Tuning a nanobody against an Edwardsiella DNA breaking-rejoining protein

The target is a DNA breaking-rejoining protein from Edwardsiella, or possibly one domain of it. The site is a helical surface bearing arginines and tyrosines, together with a neighbouring loop.

Target sequence: MPEYFAFFIKAKKQSGQQDMLFCCQADSVRVAYSQLYRALTASALHLDDYFTPRRTPLPIGIKLPAEGKLDRAFCRRYHLVGDRWLKRPRPVC

Starting nanobody: QVQLQESGGGLVQPGGSLRLSCAASGSISNIIMMGWYRQPPGKQREWVATITRNGHTFYADSVKGRFAISRDNAKNTVYLQMNDLKPEDTAVYYCNALLLDGESWGQGTQVTVSS

Modelled complex:
């Protein structure tokens, strides 16, 4: 039975890149990693700009982004604190 | 095309160790991740361990703490260090490489854990 997986792809501070979330359904964590790394490779990203992706708990009570896509907009609105996704504070300007 | 050549299989007593090697050649720049699968006698092939291009490692629960996957980028070779081997680890071990749009498999190497 397929499970739902979420991966957080954190950008390194000096890279100028944005954090991303990747969600997918897969029959195992191995298949989920395959889908993630195919997406990362297909996007022509410089993977050295990013930390190794981390599997995270699903965002509870929050609309998930589309499966199979590297989603930056979600990470602009939410940030991962420990094991929980929290809404980012509004800019002070 | 990517070609994979396994080596290092053999007969070992319970509690022993073996190191499997998998040398990759051909269009190796297309490899996203490499890993090991195994097929025990009379059973389906099952995943064992994976290493990504950027060095992250993943293991099946049955081998965590006993097996270690590593890579030598200079030799384009992936290793599976198998420690504390048990009779249940007896299988044909296959190297696998995940490509952007497919997979490549080695021929398999027999590992037998028996008294």
């Amino acid at each position: 039975m397929p499970e739902y997986f979420a991966f957080f792809i954190k950008a390194k501070k000096q890279s100028g890149q944005q954090d991303m979330l990747f969600c997918c359904q897969a029959d195992s964590v191995r298949v989920a990693y395959s889908q993630l790394y195919r997406a990362l490779t297909a996007s022509a990203l410089h993977l050295d700009d990013y930390f190794t992706p981390r599997r995270t708990p699903l965002p509870i009570g929050i609309k998930l982004p589309a499966e199979g896509k590297l989603d930056r907009a979600f990470c602009r609105r939410y940030h991962l604190v420990g094991d929980r996704w929290l809404k980012r504070p509004r800019p002070v300007c | 095309q990517v070609q994979l050549q396994e080596s290092g299989g053999g007969l070992v007593q319970p509690g022993g160790s073996l190191r499997l090697s998998c040398a990759a050649s051909g269009s190796i720049s297309n490899i996203i991740m490499m890993g090991w699968y195994r097929q025990p006698p009379g059973k389906q092939r099952e995943w064992v361990a994976t290493i990504t291009r950027n060095g992250h490692t993943f293991y099946a629960d049955s081998v965590k703490g006993r097996f270690a996957i590593s890579r030598d980028n200079a030799k384009n070779t992936v290793y599976l260090q198998m420690n504390d081997l048990k009779p249940e680890d007896t299988a044909v071990y296959y190297c696998n490489a995940l490509l952007l749009d497919g997979e490549s498999w080695g021929q398999g190497t027999q590992v037998t854990v028996s008294s």

All structures and outcomes here are computer predictions, not measurements. Numbering runs sequentially along each chain and follows no antibody scheme.

At the start, binder Tyr37, Trp47, Asn96 and Glu103 surround target Arg30. The binding loops CDR1 and CDR2 meet target Tyr37, while CDR3 offers its backbone to target Arg38. Every swap is in the binder, and each mutant is built from the incumbent, the best design so far.

1. Problem: Binder His56 rests on target Thr52, and binder Leu98 on target Ser34. How does p.His56Phe with p.Leu98Phe compare with the starting design? Solution: It is predicted to bind less well, so the starting design stays. No reliable pose emerges to show whether either phenyl ring fits badly.

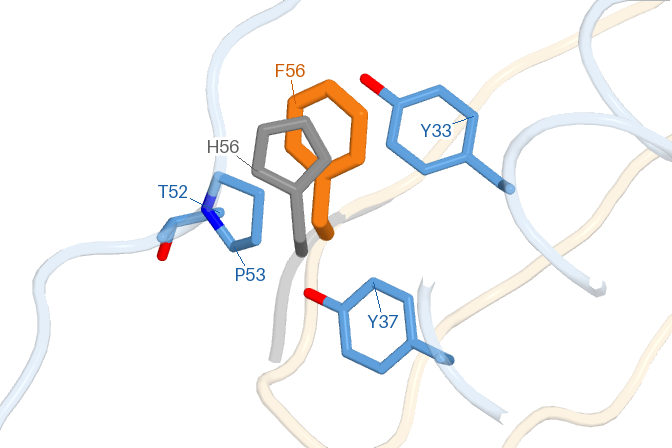
The p.His56Phe swap, with the old side chain gray, the new one orange, and target Tyr33, Tyr37, Thr52 and Pro53 blue. Dashes in these pictures mark polar contacts in a single prediction; a bond that most other predictions lack is treated as absent in the text.

2. Problem: Binder Ile32 touches target Tyr37 and Arg38, and the backbone of binder Leu99 hydrogen-bonds to that arginine. Might p.Ile32Pro with p.Leu99Val be expected to bind more poorly? Solution: Yes, poorer binding is expected, and both are dropped. The new contacts are uncertain, but proline and beta-branched valine both restrict the backbone, which could reshape these loops.

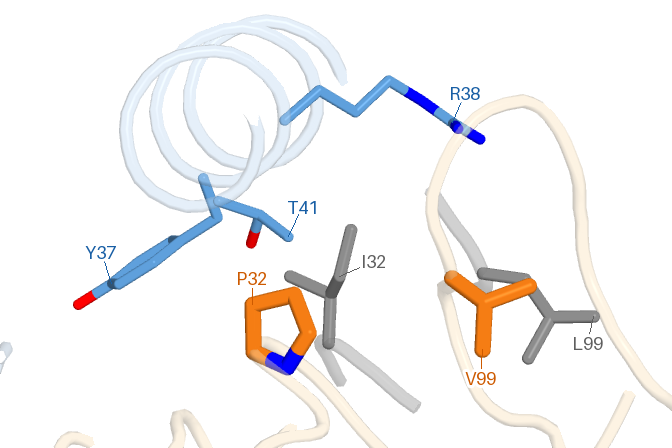
The swaps p.Ile32Pro and p.Leu99Val beside target Tyr37, Arg38 and Thr41.

3. Problem: In CDR2, Thr52 lies against target Tyr37 and Phe58 against target Tyr33. Is it true, as a colleague thinks, that p.Thr52Val with p.Phe58Leu lowers predicted binding? Solution: No, it is predicted to bind more strongly and becomes the incumbent. Each new residue keeps its predecessor's partner. Valine trades a hydroxyl for a methyl and leucine is smaller than phenylalanine, so either may settle better against a tyrosine ring.

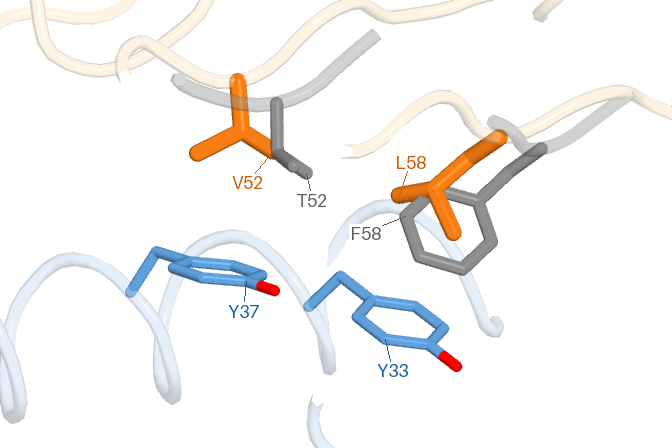
The swaps p.Phe58Leu and p.Thr52Val beside target Tyr33 and Tyr37.

4. Problem: Binder Leu98 now touches target Ser34 and Arg38, while binder Leu99 keeps its backbone bond to the arginine. How would p.Leu98Trp with p.Leu99Val change the interaction? Solution: The pair is predicted to weaken it greatly, so the incumbent stands. The mutant cannot be placed with confidence. Tryptophan may crowd the helix, or valine may disturb the adjoining backbone.

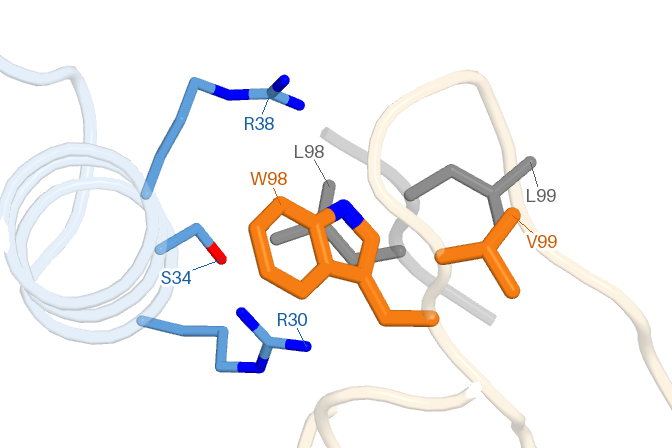
The swaps p.Leu98Trp and p.Leu99Val with target Arg30, Ser34 and Arg38.

5. Problem: Binder Leu58 contacts target Tyr33, and binder Leu99 and Gly102 make backbone hydrogen bonds to target Arg38. Is modelled binding lost with p.Leu58Ser, p.Leu99Phe and p.Gly102Thr? Solution: Yes, predicted binding declines steeply, and none is kept. With no dependable structure, we can only infer that serine gives up nonpolar contact, or that the bulkier CDR3 residues bend the loop away from the arginine.

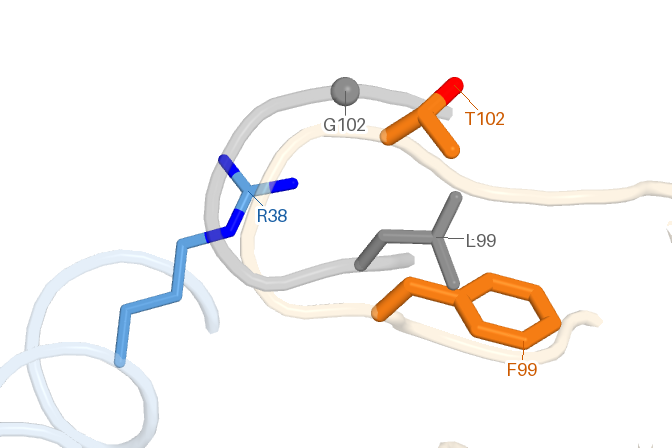
The swaps p.Leu99Phe and p.Gly102Thr near target Arg38.

6. Problem: Binder Ile32 touches target Tyr37, Arg38 and Thr41, and binder Leu100 meets that arginine through packing and a backbone hydrogen bond. How does p.Ile32Leu with p.Leu100Phe compare with the incumbent? Solution: It is expected to underperform by a wide margin, and the incumbent remains. Both swaps preserve hydrophobic character, and there are no trustworthy new contacts to explain the drop.

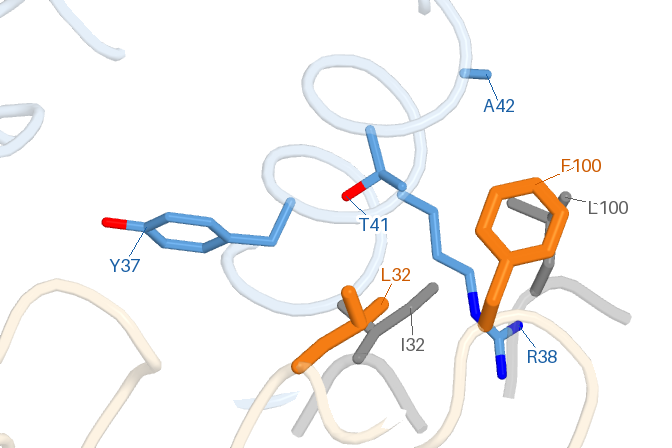
The swaps p.Ile32Leu and p.Leu100Phe with target Tyr37, Arg38, Thr41 and Ala42.

7. Problem: Binder Ile32 still sits against target Tyr37, Arg38 and Thr41, and binder Leu99 bonds to the arginine through its backbone. Might p.Ile32Thr with p.Leu99Gly be predicted to bind more poorly? Solution: Yes, far poorer binding is expected, and the pair is discarded. Its position on the target is unresolved. Threonine offers less nonpolar surface, and glycine may loosen CDR3.

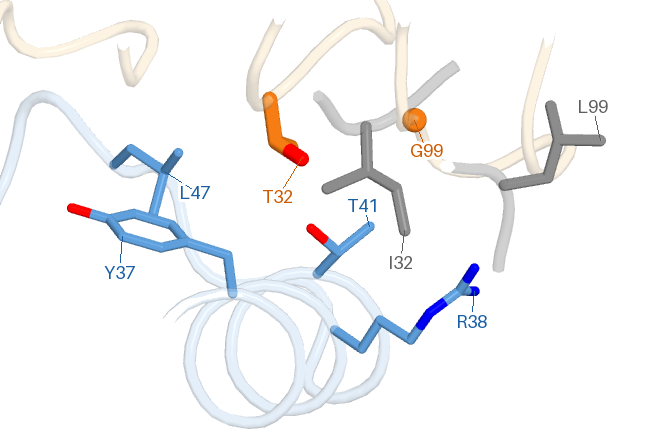
The swaps p.Ile32Thr and p.Leu99Gly with target Tyr37, Arg38, Thr41 and Leu47.

8. Problem: In the binder, Asn54 grazes target Tyr37, Leu98 touches target Ser34 and Arg38, and the Gly102 backbone bonds to that arginine. Would you share a colleague's view that p.Asn54Asp, p.Leu98Tyr and p.Gly102Pro together weaken predicted binding? Solution: Yes, the computed loss is large, and the incumbent holds. No convincing complex emerges. Rigid proline or bulky tyrosine may distort CDR3, though the three effects cannot be separated.

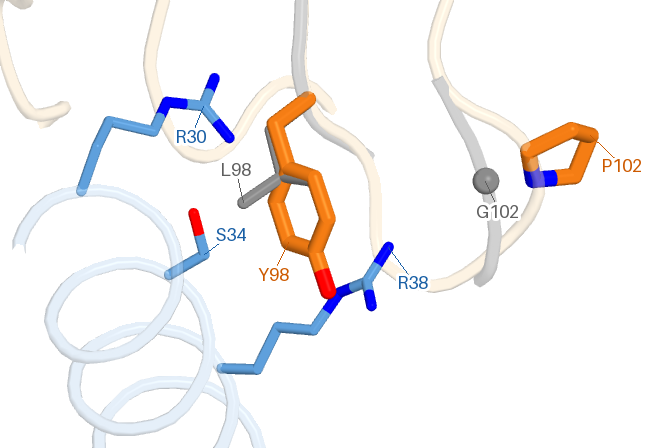
The swaps p.Leu98Tyr and p.Gly102Pro, overlaid on the earlier design's pose, with target Arg30, Ser34 and Arg38.

9. Problem: Binder Val52 leans on target Tyr37, which binder Asn54 only brushes, and binder Leu100 contacts target Arg38. How would p.Val52Leu, p.Asn54Asp and p.Leu100Phe change the interaction? Solution: They are predicted to strengthen it, and all three enter the incumbent. Binder Leu52 now reaches target Tyr33 and Thr52. Binder Asp54 touches and hydrogen-bonds to target Thr52 and forms a salt bridge with target Arg54. Binder Phe100 retains the backbone bond to target Arg38 while settling against target Thr41 and Leu47. Elsewhere, binder Met33 and Thr50 gain contact with target Arg30, and binder His56 with target Arg54. Meanwhile Met33 leaves target Tyr37, and binder Ile32 leaves target Arg38 and Thr41. The charge pair and new packing plausibly outweigh those losses, but credit belongs to the trio.

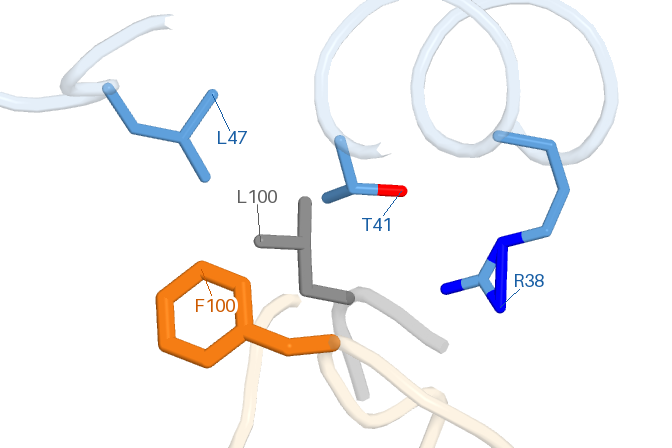
The p.Leu100Phe swap, with the earlier binder overlaid on the mutant's pose, beside target Arg38, Thr41 and Leu47.

10. Problem: Binder Leu52 touches target Tyr33 and Thr52, and binder Asp54 bonds with target Thr52 and Arg54. Is predicted binding lost with p.Leu52Ile and p.Asp54Leu? Solution: Yes, modelled binding falls sharply, and neither is retained. The pose is uncertain, but leucine cannot form aspartate's salt bridge, and isoleucine's earlier branch may fit less well.

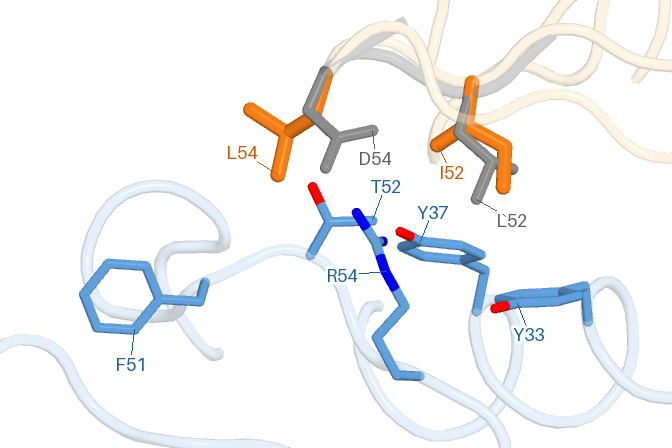
The swaps p.Leu52Ile and p.Asp54Leu, overlaid on the earlier design's pose, with target Tyr33, Tyr37, Thr52 and Arg54.

11. Problem: In the binder, Thr50 touches target Arg30, Asp54 engages target Thr52 and Arg54, and Leu98 lies against target Arg38. How do p.Thr50Trp, p.Asp54His and p.Leu98Pro affect the design? Solution: The mutant is predicted to fall far short of the incumbent and is set aside. It has no reliable placement. Crowding by tryptophan, loss of the negative charge and a proline kink are all possible causes.

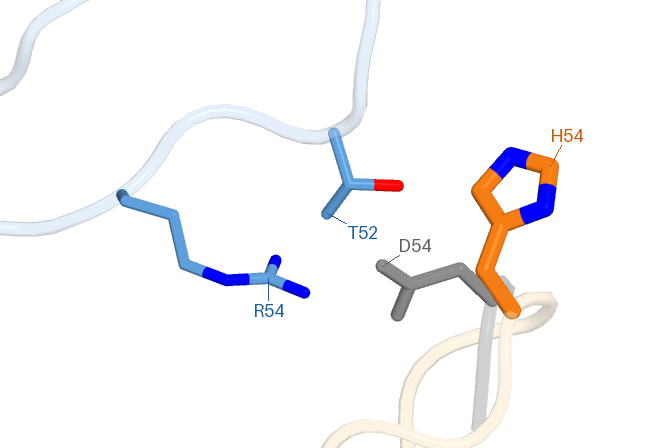
The p.Asp54His swap, overlaid on the earlier design's pose, with target Thr52 and Arg54.

12. Problem: Binder Ile32 rests on target Tyr37, and binder Leu98 on target Arg38, which binder Asp101 scarcely reaches. Might p.Ile32Trp, p.Leu98Trp and p.Asp101Tyr together give poorer computed binding? Solution: Yes, much poorer binding is expected, leaving the incumbent unchanged. No firm contacts can be assigned, but three large aromatics may be more than this helix face accommodates.

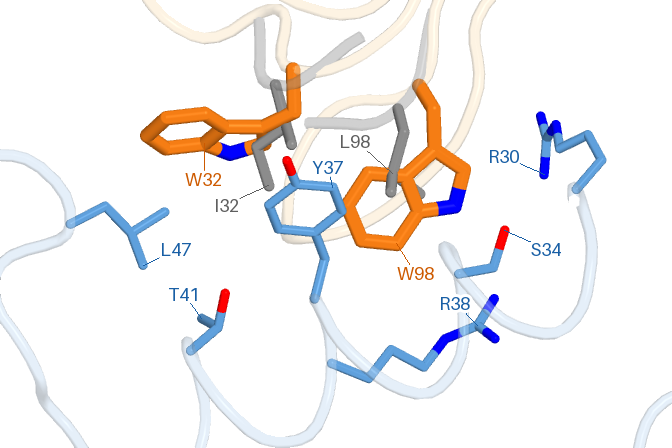
The swaps p.Leu98Trp and p.Ile32Trp with target Arg30, Ser34, Tyr37, Arg38 and Thr41.

13. Problem: Binder Leu52 and Leu58 share target Tyr33, and Leu52 also meets target Thr52. Is p.Leu52Thr with p.Leu58Phe expected to bind more poorly, as a colleague suspects? Solution: Yes, predicted binding is far weaker, so both leucines stay. The mutant, which restores two starting residues, yields no clear pose. Together with mutant 3, it suggests that an aliphatic pair suits this tyrosine-lined patch.

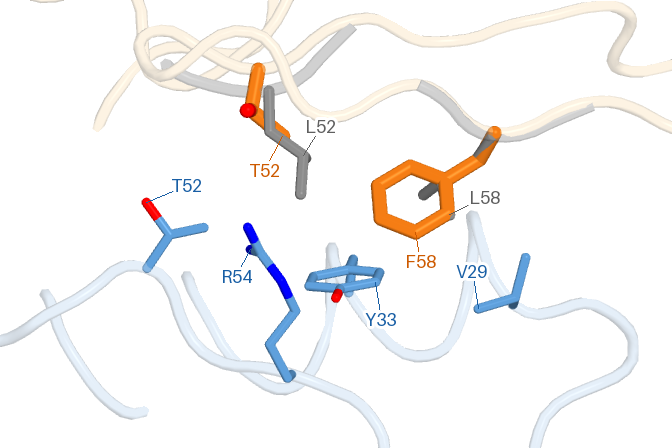
The swaps p.Leu58Phe and p.Leu52Thr, overlaid on the earlier design's pose, with target Val29, Tyr33, Thr52 and Arg54.

14. Problem: Binder Ile32 contacts target Tyr37, and binder Leu52 contacts target Tyr33 and Thr52. How would p.Ile32Phe with p.Leu52Phe change the interaction? Solution: The modelled interaction weakens severely, and the incumbent continues. The geometry is unresolved. Phenylalanine can stack on tyrosine, but only with enough room and a suitable angle, which one or both positions may lack.

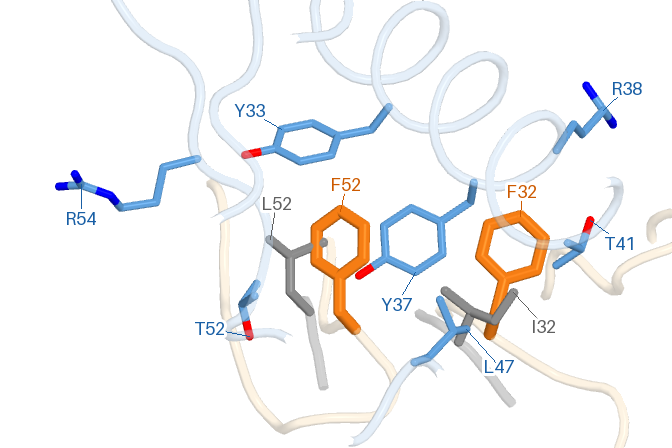
The swaps p.Leu52Phe and p.Ile32Phe with target Tyr33, Tyr37, Arg38, Thr41 and Thr52.

15. Problem: Binder Ile32 lies against target Tyr37, and binder Asp101 just brushes target Arg38. Is computed binding lost with p.Ile32Leu and p.Asp101Glu? Solution: No, predicted binding improves, making this the incumbent. Both new residues keep the same contacts, while binder Met33 and Leu98 now also touch target Tyr37. Closer packing around that ring may explain the gain, though neither swap is tested alone. Binder Leu32 and Phe100 fare badly together in mutant 6, so their value apparently depends on their surroundings, which now differ at positions 52, 54 and 101.

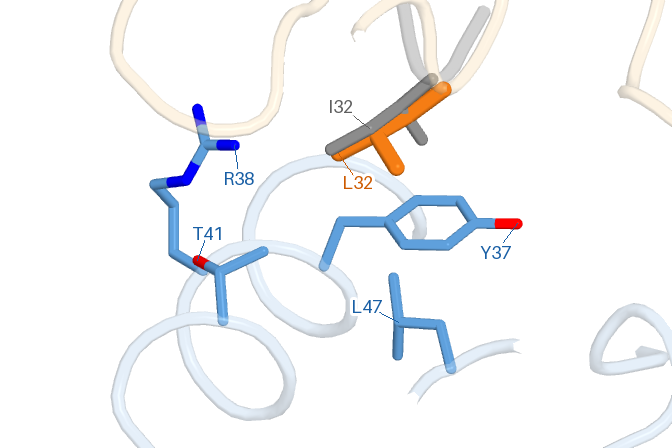
The p.Ile32Leu swap beside target Tyr37, Arg38, Thr41 and Leu47.

16. Problem: Binder Leu52 touches target Tyr33 and Thr52, and the backbone of binder Leu99 bonds to target Arg38. How does p.Leu52Tyr with p.Leu99Phe compare with the incumbent? Solution: It is predicted to bind far less well and is not carried forward. No dependable complex results. As in mutant 14, a ring at binder position 52 may be too bulky, although the CDR3 swap could equally be responsible.

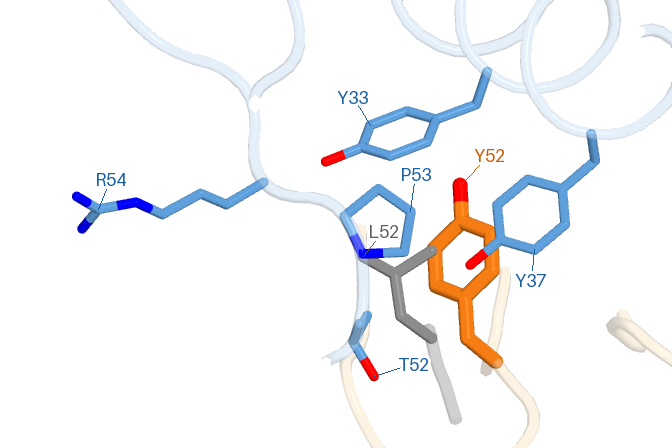
The p.Leu52Tyr swap with target Tyr33, Tyr37, Thr52, Pro53 and Arg54.

17. Problem: Binder Asp54 touches target Thr52 and pairs with target Arg54, while binder Leu98 rests on target Tyr37 and Arg38. Might p.Asp54Trp with p.Leu98Lys be predicted to bind more poorly? Solution: Yes, a large loss is expected, and the incumbent stays. The new contacts are unknown, but tryptophan cannot keep the salt bridge, and lysine may be repelled by target Arg38.

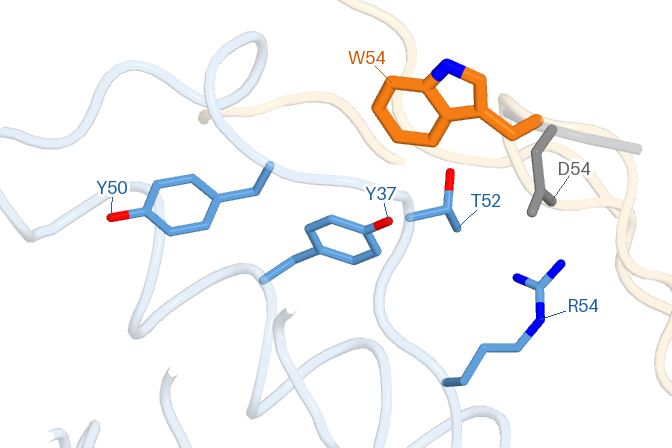
The p.Asp54Trp swap, overlaid on the earlier design's pose, with target Tyr37, Tyr50, Thr52 and Arg54.

The best design overall is mutant 15, which has a confidently modelled interface and is predicted to bind far better than the start. Its net swaps are p.Ile32Leu, p.Thr52Leu, p.Asn54Asp, p.Phe58Leu, p.Leu100Phe and p.Asp101Glu.

Final nanobody: QVQLQESGGGLVQPGGSLRLSCAASGSISNILMMGWYRQPPGKQREWVATILRDGHTLYADSVKGRFAISRDNAKNTVYLQMNDLKPEDTAVYYCNALLFEGESWGQGTQVTVSS

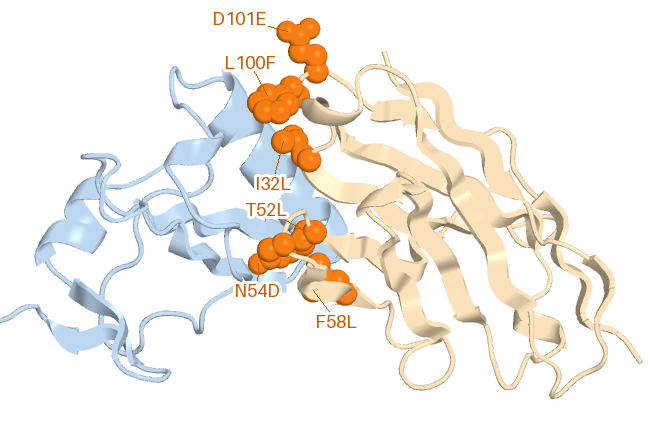
The whole final complex, with the target pale blue, the binder pale orange, and side chains that differ from the start as orange spheres.

What does this target want from a binder? Around its tyrosines, the predictions favor medium-sized, nonpolar side chains: binder Leu32 and Leu98 against target Tyr37, binder Leu52 and Leu58 against target Tyr33, and binder Met33 touching both. In this setting, a ring suits binder position 100, where phenylalanine reaches target Thr41 and Leu47.

The favored design meets each of three arginines differently. Target Arg54 takes an acidic partner, binder Asp54, with binder His56 alongside. Target Arg38 takes backbone hydrogen bonds from binder positions 99 and 100, so CDR3 shape probably matters. Target Arg30 forms hydrogen bonds with binder Tyr37 and Asn96 and a salt bridge with binder Glu103, and rests against binder Trp47. Those four are never swapped, so their importance is inferred from contacts alone.

The predictions disfavor mutants that put aromatics at binder positions 32, 52 or 98, remove the acid at 54, replace Leu98, Leu99 or Gly102, or bring proline into the contacting loops. Every mutant combines swaps, so these warnings apply to combinations, and a swap that fares poorly in one setting can deserve another try once the interface has changed.